# Reshaping a minibinder against a hemerythrin domain protein

The target is a hemerythrin domain protein: MTDQDKDVVDILSEDHREVEEMFRELESLGVSDPAVQARGRLLVDQVTIALVRHAVAEEVVVYPAVKERVSEEEAERAKREHAEAEESMKALERLDPEDPSFDQEIRKLMTEIRTHVAEEEGEMFPHMREVMSREELVKLGGQVEAIKAMAPTRPHPSVPNEPGPRLAAGPVAGLFDRLRDLASGRGKEG

The starting minibinder is: SNKFEPKFLYMLIGFLYNNGIELSEKEVDEIFQEFLDEYASYGDVDDFEIALKIFKDFLKRRF

Folding the sequences together gives this model.
């Protein structure tokens, strides 16, 4: 099956698998060991970029369609879950890897995301396929892919060996928080 | 009022970040308003692929 045959559920589910792989790598890394703290920081930054790219595509493309066609309640719950994960990612941005809270925030983020993913794949995605035609789902998939192609993908190239991974992840998380405020324009989403 | 506006803002921010263009929030808002003013001149654009091409062409000219 080619990418042209994928619908939005296929695309989002693949993102979920990619994030889960990063989580399993974080889990296997361990915590508290000074020898791996810099790598743990790097992996958290990478997962933050992937999560923000995925979540923004959902909020901009997918959840409006879910609200209109499937369920306002499911769309609003999913957005609340994104907001919780973002707060966890912002907390991780502020923490040094040697802070005991760093590992706790990583584990909190993984729990939040895994719960969110299970609800999407167990409820929202099947409901979307029940209500929307394959043609509609493929069209949404194209929009998601276009949005993701324009997303920040890496820390700024000029800083790969500096404190930049931390700074880049920080600005990325802050930029997407501002995106949500600017997109709302007239107040926060409820 | 516009069905694609949040998508364009996100894509502008992503483009700036990926190209190492560091701007203040005010500067980003000004560039985004430049785009929206130009975009309005195309009338009712209902197809996202057409809207995306308009946006990408704007980026090429502006940057």
């Amino acid at each position: 099956m080619t990418d042209q045959d994928k619908d939005v559920v296929d695309i989002l589910s693949e993102d979920h698998r990619e994030v889960e792989e990063m989580f399993r790598e974080l889990e296997s890394l361990g915590v508290s060991d000074p020898a791996v703290q810099a790598r743990g920081r790097l992996l958290v930054d990478q997962v933050t970029i992937a999560l923000v790219r995925h979540a923004v595509a959902e909020e901009v493309v997918v959840y409006p369609a879910v609200k209109e066609r499937v369920s306002e309640e499911e769309a609003e719950r999913a957005k609340r879950e994104h907001a919780e994960a973002e707060e966890s990612m912002k907390a991780l941005e502020r923490l040094d890897p040697e802070d005991p809270s760093f590992d706790q925030e990583i584990r909190k983020l993984m729990t939040e995301i895994r719960t969110h993913v299970a609800e999407e794949e167990g409820e929202m995605f099947p409901h979307m396929r029940e209500v929307m035609s394959r043609e509609e789902l493929v069209k949404l998939g194209g929009q998601v892919e276009a949005i993701k192609a324009m997303a920040p993908t890496r820390p700024h190239p000029s800083v790969p060996n500096e404190p930049g991974p931390r700074l880049a992840a920080g600005p990325v998380a802050g930029l997407f928080d501002r995106l949500r405020d600017l997109a709302s324009g007239r107040g926060k989403e409820g | 009022s516009n069905k694609f506006e949040p998508k364009f803002l996100y894509m502008l921010i992503g483009f700036l970040y990926n190209n190492g263009i560091e701007l203040s929030e005010k500067e980003v808002d000004e560039i985004f308003q430049e785009f929206l003013d130009e975009y309005a001149s195309y009338g009712d654009v209902d197809d996202f692929e057409i809207a995306l091409k308009i946006f990408k062409d704007f980026l090429k000219r502006r940057f």

Nothing here is measured experimentally; all structures and binding effects are computational predictions.

## The first helix and its hydrophobic partners

Round 1 makes K7->M/I50->E. Binder K7 lies against target V60, V61 and I147 and hydrogen-bonds to the V60 backbone, while binder I50 has no steady contact. The predicted outcome is a large gain in binding, and this becomes the working design.

M7 rests on target I147, and E50 stays off the interface. An uncharged side chain plausibly suits this greasy patch better than lysine, though the two mutations are not tested separately.

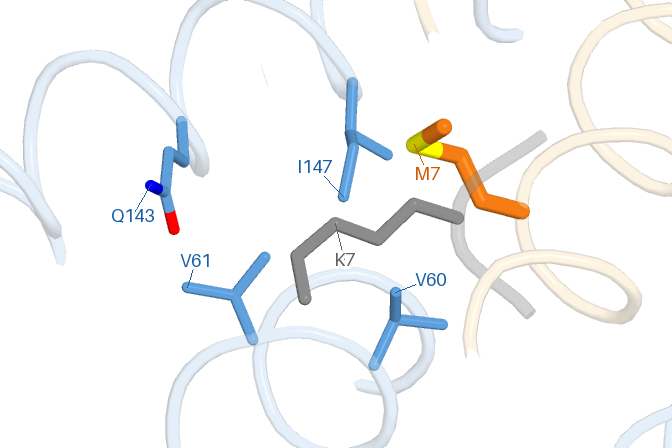
K7->M, with the old side chain gray, the new one orange, and target V60, V61, Q143 and I147 blue. Dashes in these pictures mark polar contacts in a single prediction; the text counts only contacts that most of the models share.

Round 2 tries P6->W/F48->S/K56->W. Binder P6 touches target L179, L182 and A183, F48 meets target Q143, A146 and I147, and K56 meets target M150. These mutations greatly weaken predicted binding and are discarded.

No reliable pose emerges, so contacts cannot explain the loss. Crowding at position 6 and removal of the ring at 48 are both possible causes.

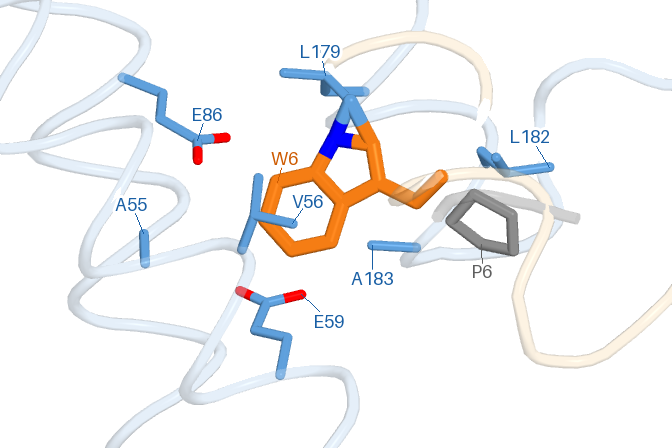
P6->W near target V56, L179, L182 and A183.

Round 3 combines M7->I/Y10->V/I13->Y. Binder M7 touches target I147, I13 touches target L175, and Y10 spreads across target V52, V56, I147, A151, P152, L175 and L179. If you make these mutations, predicted binding goes down, so the working design stands.

In a shifted pose, I7 meets target V60 and I147, V10 keeps target V56 and L179, and Y13 reaches target P171 and L175. This round alone cannot assign the blame.

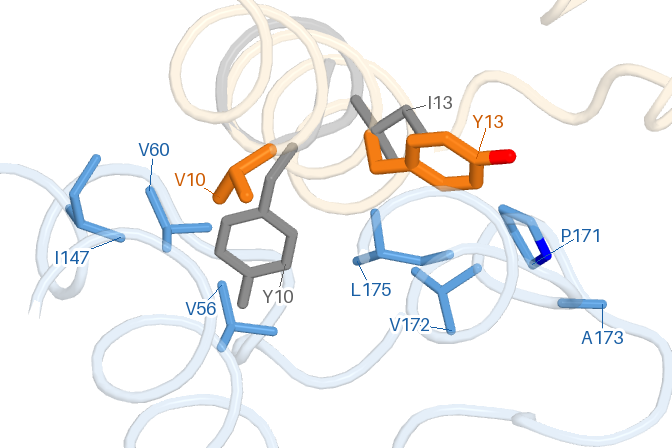
Y10->V/I13->Y with target V56, I147, P171 and L175.

Round 4 makes Y10->V alone, removing the ring that spans the target from V52 to L179. This binder is predicted to outperform the working design, and it takes over.

V10 touches just V56 and L179 on the target, but the binder resettles, bringing P6 onto target V60 and M7 onto target V61, while Y17 hydrogen-bonds to the backbone of target G164. A compact side chain may let the whole helix sit better. The loss in round 3 now points to the accompanying mutations.

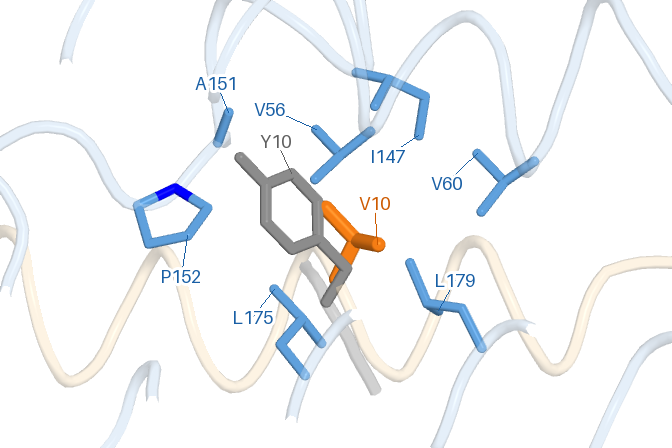
Y10->V among target V56, I147, P152 and L179.

Round 5 introduces P6->F/M7->Y/I13->F/Y17->W. Binder P6 touches target V60 and L182, M7 touches target V60, V61 and I147, and I13 touches target P152 and V172. Binder Y17 nestles among target residues including P152, P155 and P165. The computed outcome is a large loss of binding, and the set is dropped.

The complex cannot be modelled with confidence. So much added aromatic bulk may overfill the interface.

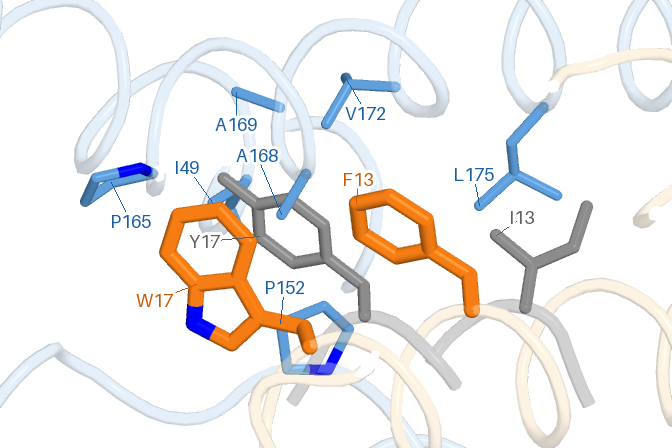
I13->F/Y17->W with target P152, P165, V172 and L175.

## Along the face of the first helix

Round 6 tests L9->A. Binder L9 lies against L175, R178, L179 and L182 on a target helix. This mutation sharply weakens modelled binding, so L9 stays.

A9 makes no lasting contact, the pose moves, and binder E5 and P6 both lose target L182. In this arrangement, leucine's reach seems to brace the binder against that helix.

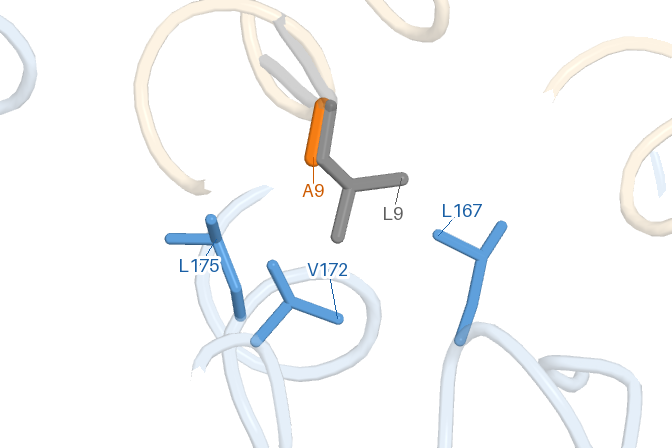
L9->A, with the old binder laid onto the new pose, near target L167, V172 and L175.

Round 7 makes M7->I/I13->G/E25->D. Binder M7 sits on target V60, V61 and I147, I13 sits on target P152 and V172, and E25 has no steady partner. With these mutations, expected binding goes down, and they are set aside.

I7 keeps methionine's partners and adds target Q143, and D25 forms a salt bridge with target R178, but G13 loses hold of the target. The missing packing at 13 may outweigh those additions.

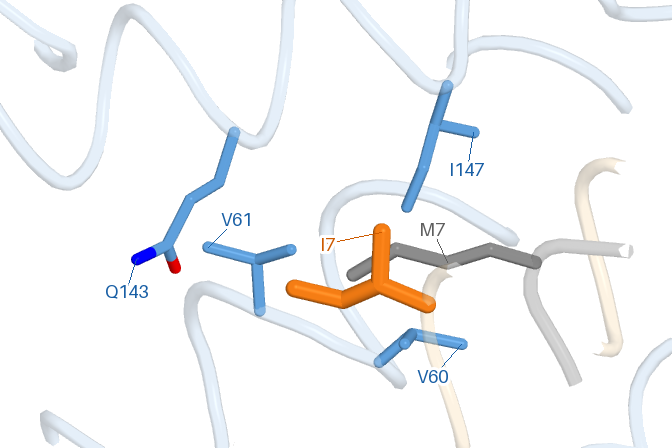
M7->I beside target V60, V61, Q143 and I147.

Round 8 tries M7->V/G14->L/N18->Y. Binder M7 covers the same patch, G14 grazes target M150, A151 and P152, and N18 hydrogen-bonds to the backbone of target A151, T153 and R154. This variant is predicted to underperform the working design and is not kept.

The pose shifts, leaving V7 on target I147 alone, L14 on target M150 and L175, and Y18 on target A151, P152 and L167. Asparagine's small amide suits exposed loop backbone, so losing its hydrogen bonds is one likely cost.

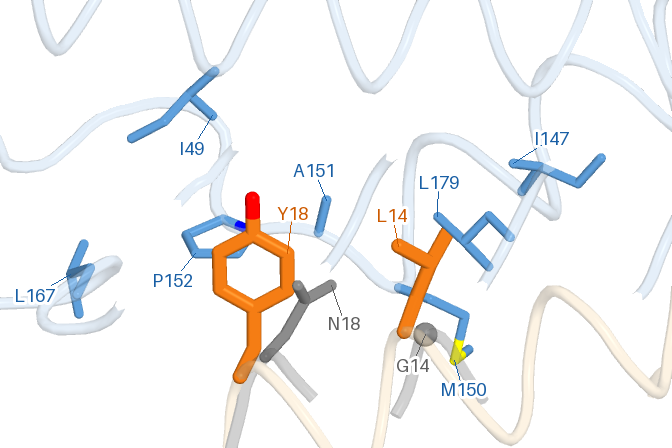
G14->L/N18->Y, with the old binder laid onto the new pose, near target M150, A151, P152 and L167.

Round 9 isolates M7->I, again at target V60, V61 and I147. The predicted outcome is no real change in binding, so M7 remains.

In a shifted pose, I7 touches target V61, Q143 and I147. Binder I13 gains target L179 and L182 while P6 loses target V60 and L182, apparently an even trade. This makes I13->Y the likelier liability in round 3.

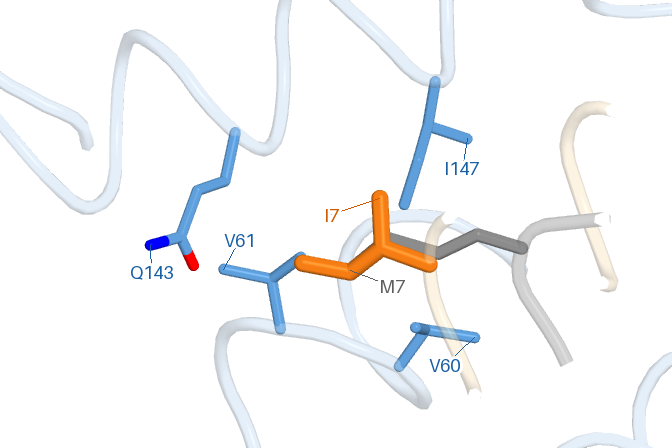
M7->I with target V60, V61, Q143 and I147.

Round 10 isolates I13->G, removing the side chain that touches target P152 and V172. The mutation greatly weakens predicted binding and is rejected.

G13 has no stable contact, binder Y17 loses target T153, and N18 loses its hydrogen bond to target R154. In this pose, isoleucine may support the neighbouring grip on the target loop. Glycine also tends to destabilize helices.

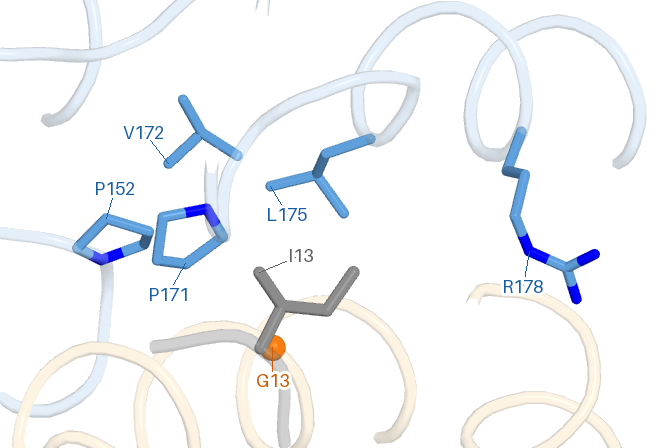
I13->G near target P152, P171, V172 and L175.

## The target's loops and flanking helices

Round 11 makes Y17->H/F48->N/L59->M. Binder Y17 lies along target P152 to P155, P165, P171 and V172, and hydrogen-bonds to target G164. Binder F48 touches target Q143 and A146, and L59 brushes target M150. If you make these mutations, computed binding falls steeply, so the working design is unchanged.

H17 hydrogen-bonds to the backbone of target P152 but covers less surface, and neither N48 nor M59 holds a contact. Giving up large aromatic rings for smaller polar groups probably costs hydrophobic burial, in unknown shares.

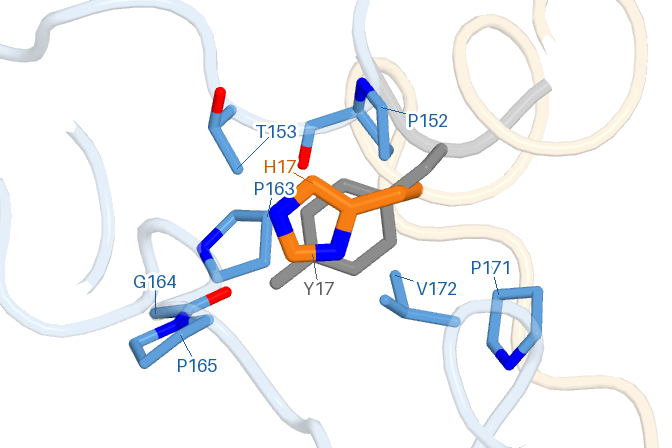
Y17->H among target P152, G164, P165 and V172.

Round 12 combines K3->E/M7->I/I13->G. Binder K3 has no steady contact, M7 touches target V60, V61 and I147, and I13 touches target P152 and V172. This binder is predicted to outperform the working design and replaces it.

The pose shifts. I7 adds target Q143, G13 skims target L167 and L179, and binder V10, M11 and F15 gain target V60, A146 and M150, respectively. The new seating may make a side chain at 13 dispensable. Yet this design differs from that of round 7 only at positions 3 and 25, and E3 has no steady partner, so the contacts do not fully explain the reversal.

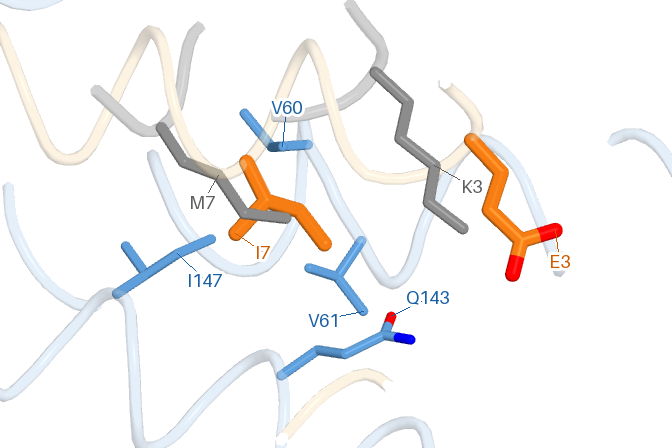
K3->E/M7->I with target V60, V61, Q143 and I147.

Round 13 makes L9->A/E22->D/E49->Q/F58->W. Binder L9 now touches target L182, A183 and R186. Binder E22 touches target V159 and forms a salt bridge with target R166, but sits near the like-charged target E162. Binder E49 and F58 are off the interface. The modelled outcome is a gain in binding, and all four mutations carry forward.

A9 still reaches target L182, D22 rests on target A168, and Q49 and W58 make no steady contact. Relief of charge repulsion may help, but no mutation is isolated. Unlike in round 6, alanine keeps a partner, which may be why it is tolerated.

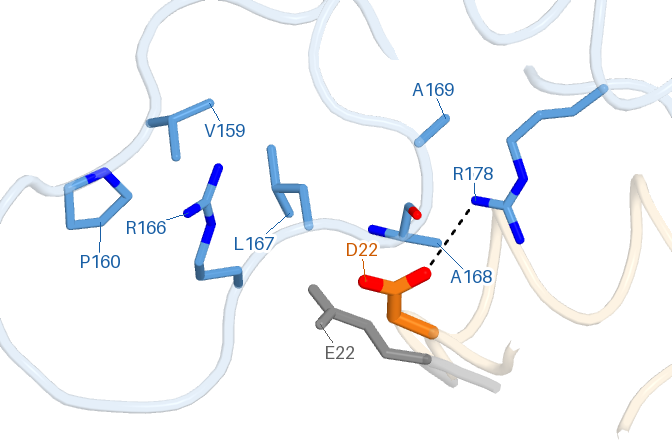
E22->D near target V159, R166 and A168.

Round 14 tries Y17->R/F32->G/L52->I. Binder Y17 touches target P152, H156, A168 and L175, F32 touches target R186, and L52 touches target A146. These mutations severely weaken predicted binding and are discarded.

There is no dependable pose to inspect. Arginine may fit poorly in tyrosine's largely nonpolar site, and glycine may loosen the binder's second helix.

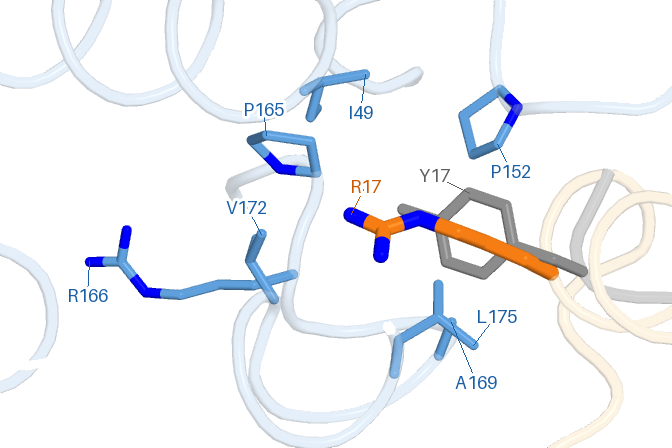
Y17->R with target P152, P165, R166 and L175.

## The middle of the first helix

Round 15 makes G13->L/G14->Y/F15->M/L16->F. Binder G13 lightly touches target L179 and L182, G14 skims target M150, P152 and L179, F15 brushes target M150, and L16 has no steady contact. If you make these mutations, predicted binding stays put, as does the working design.

L13 lies along the target helix from L175 to L182, Y14 spans target residues including I147, P152 and L179, M15 meets target M150, and F16 stays clear. However, binder N18 loses its hydrogen bonds to target A151 and T153, which may cancel the added packing.

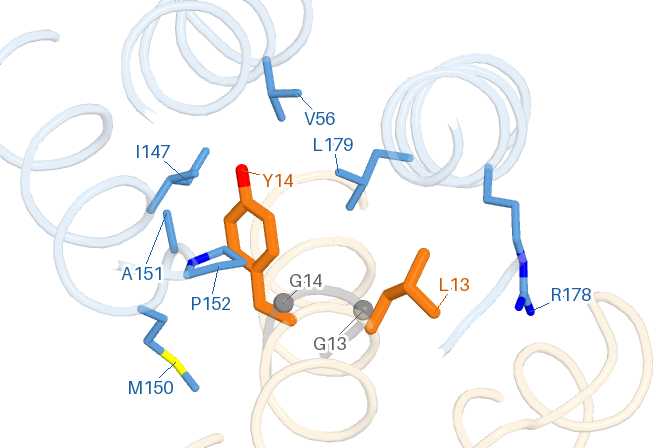
G13->L/G14->Y among target I147, M150, P152, R178 and L179.

Round 16 makes N2->I/G13->M. Binder N2 grazes target G187 and G190, and G13 grazes target L179 and L182. This variant is predicted to match the working design in binding and is not adopted.

I2 has no lasting contact, while M13 reaches target L167, R178, L179 and L182. There appears to be room at 13, but the contacts do not explain why filling it brings no gain.

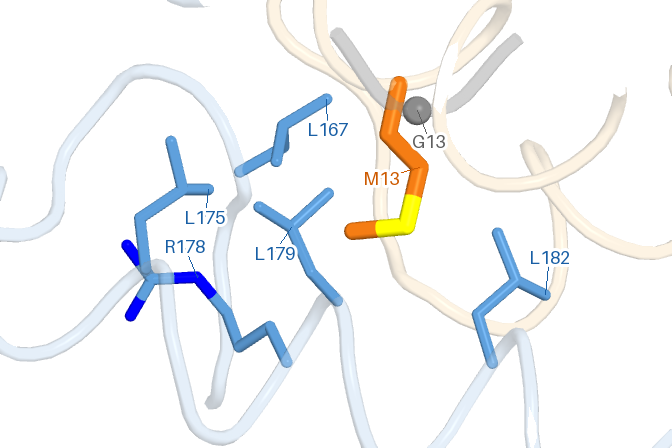
G13->M with target L167, R178, L179 and L182.

## The whole interface

The best design comes from round 13 and is predicted to bind far better than the start. It carries K3->E/K7->I/L9->A/Y10->V/I13->G/E22->D/E49->Q/I50->E/F58->W.

Its sequence is: SNEFEPIFAVMLGGFLYNNGIDLSEKEVDEIFQEFLDEYASYGDVDDFQEALKIFKDWLKRRF

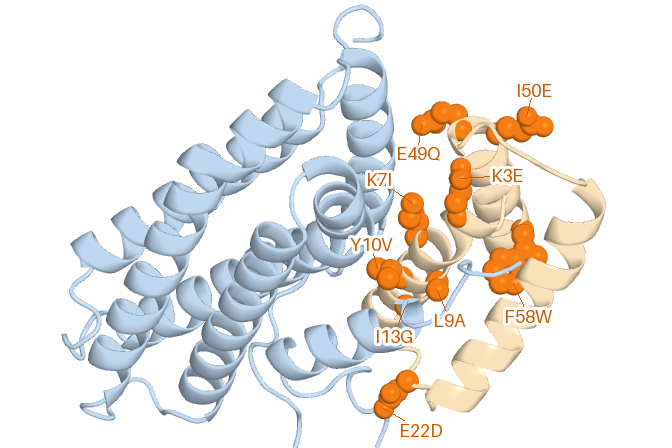
The whole final complex, with the target pale blue, the binder pale orange, and side chains that differ from the start as orange spheres.

The predictions favor a first helix with modestly sized hydrophobic side chains: methionine or isoleucine at binder position 7 against target V61 and I147, valine at 10 against target V56, and M11 across target A146, I147 and M150. Farther along, they favor keeping binder Y17 against the loop around target P152, and N18 hydrogen-bonded to its backbone.

The other helices complete the modelled interface. Binder F48, L52, F55, K56 and L59 cover the target from G142 to M150, while binder V28 meets target L182, and binder F32 and D29 engage target R186 through packing and a salt bridge.

The predictions disfavor sets that put large aromatics at binder position 6, or that replace Y17, N18 or F48, although none of those mutations is tested alone. Extra bulk at 13 and 14 shows no benefit in the combinations tried. Trimming 9 or 13 depends on context: each is very costly alone in one pose, yet belongs to an improved combination in another, so judge both against the pose the binder currently adopts.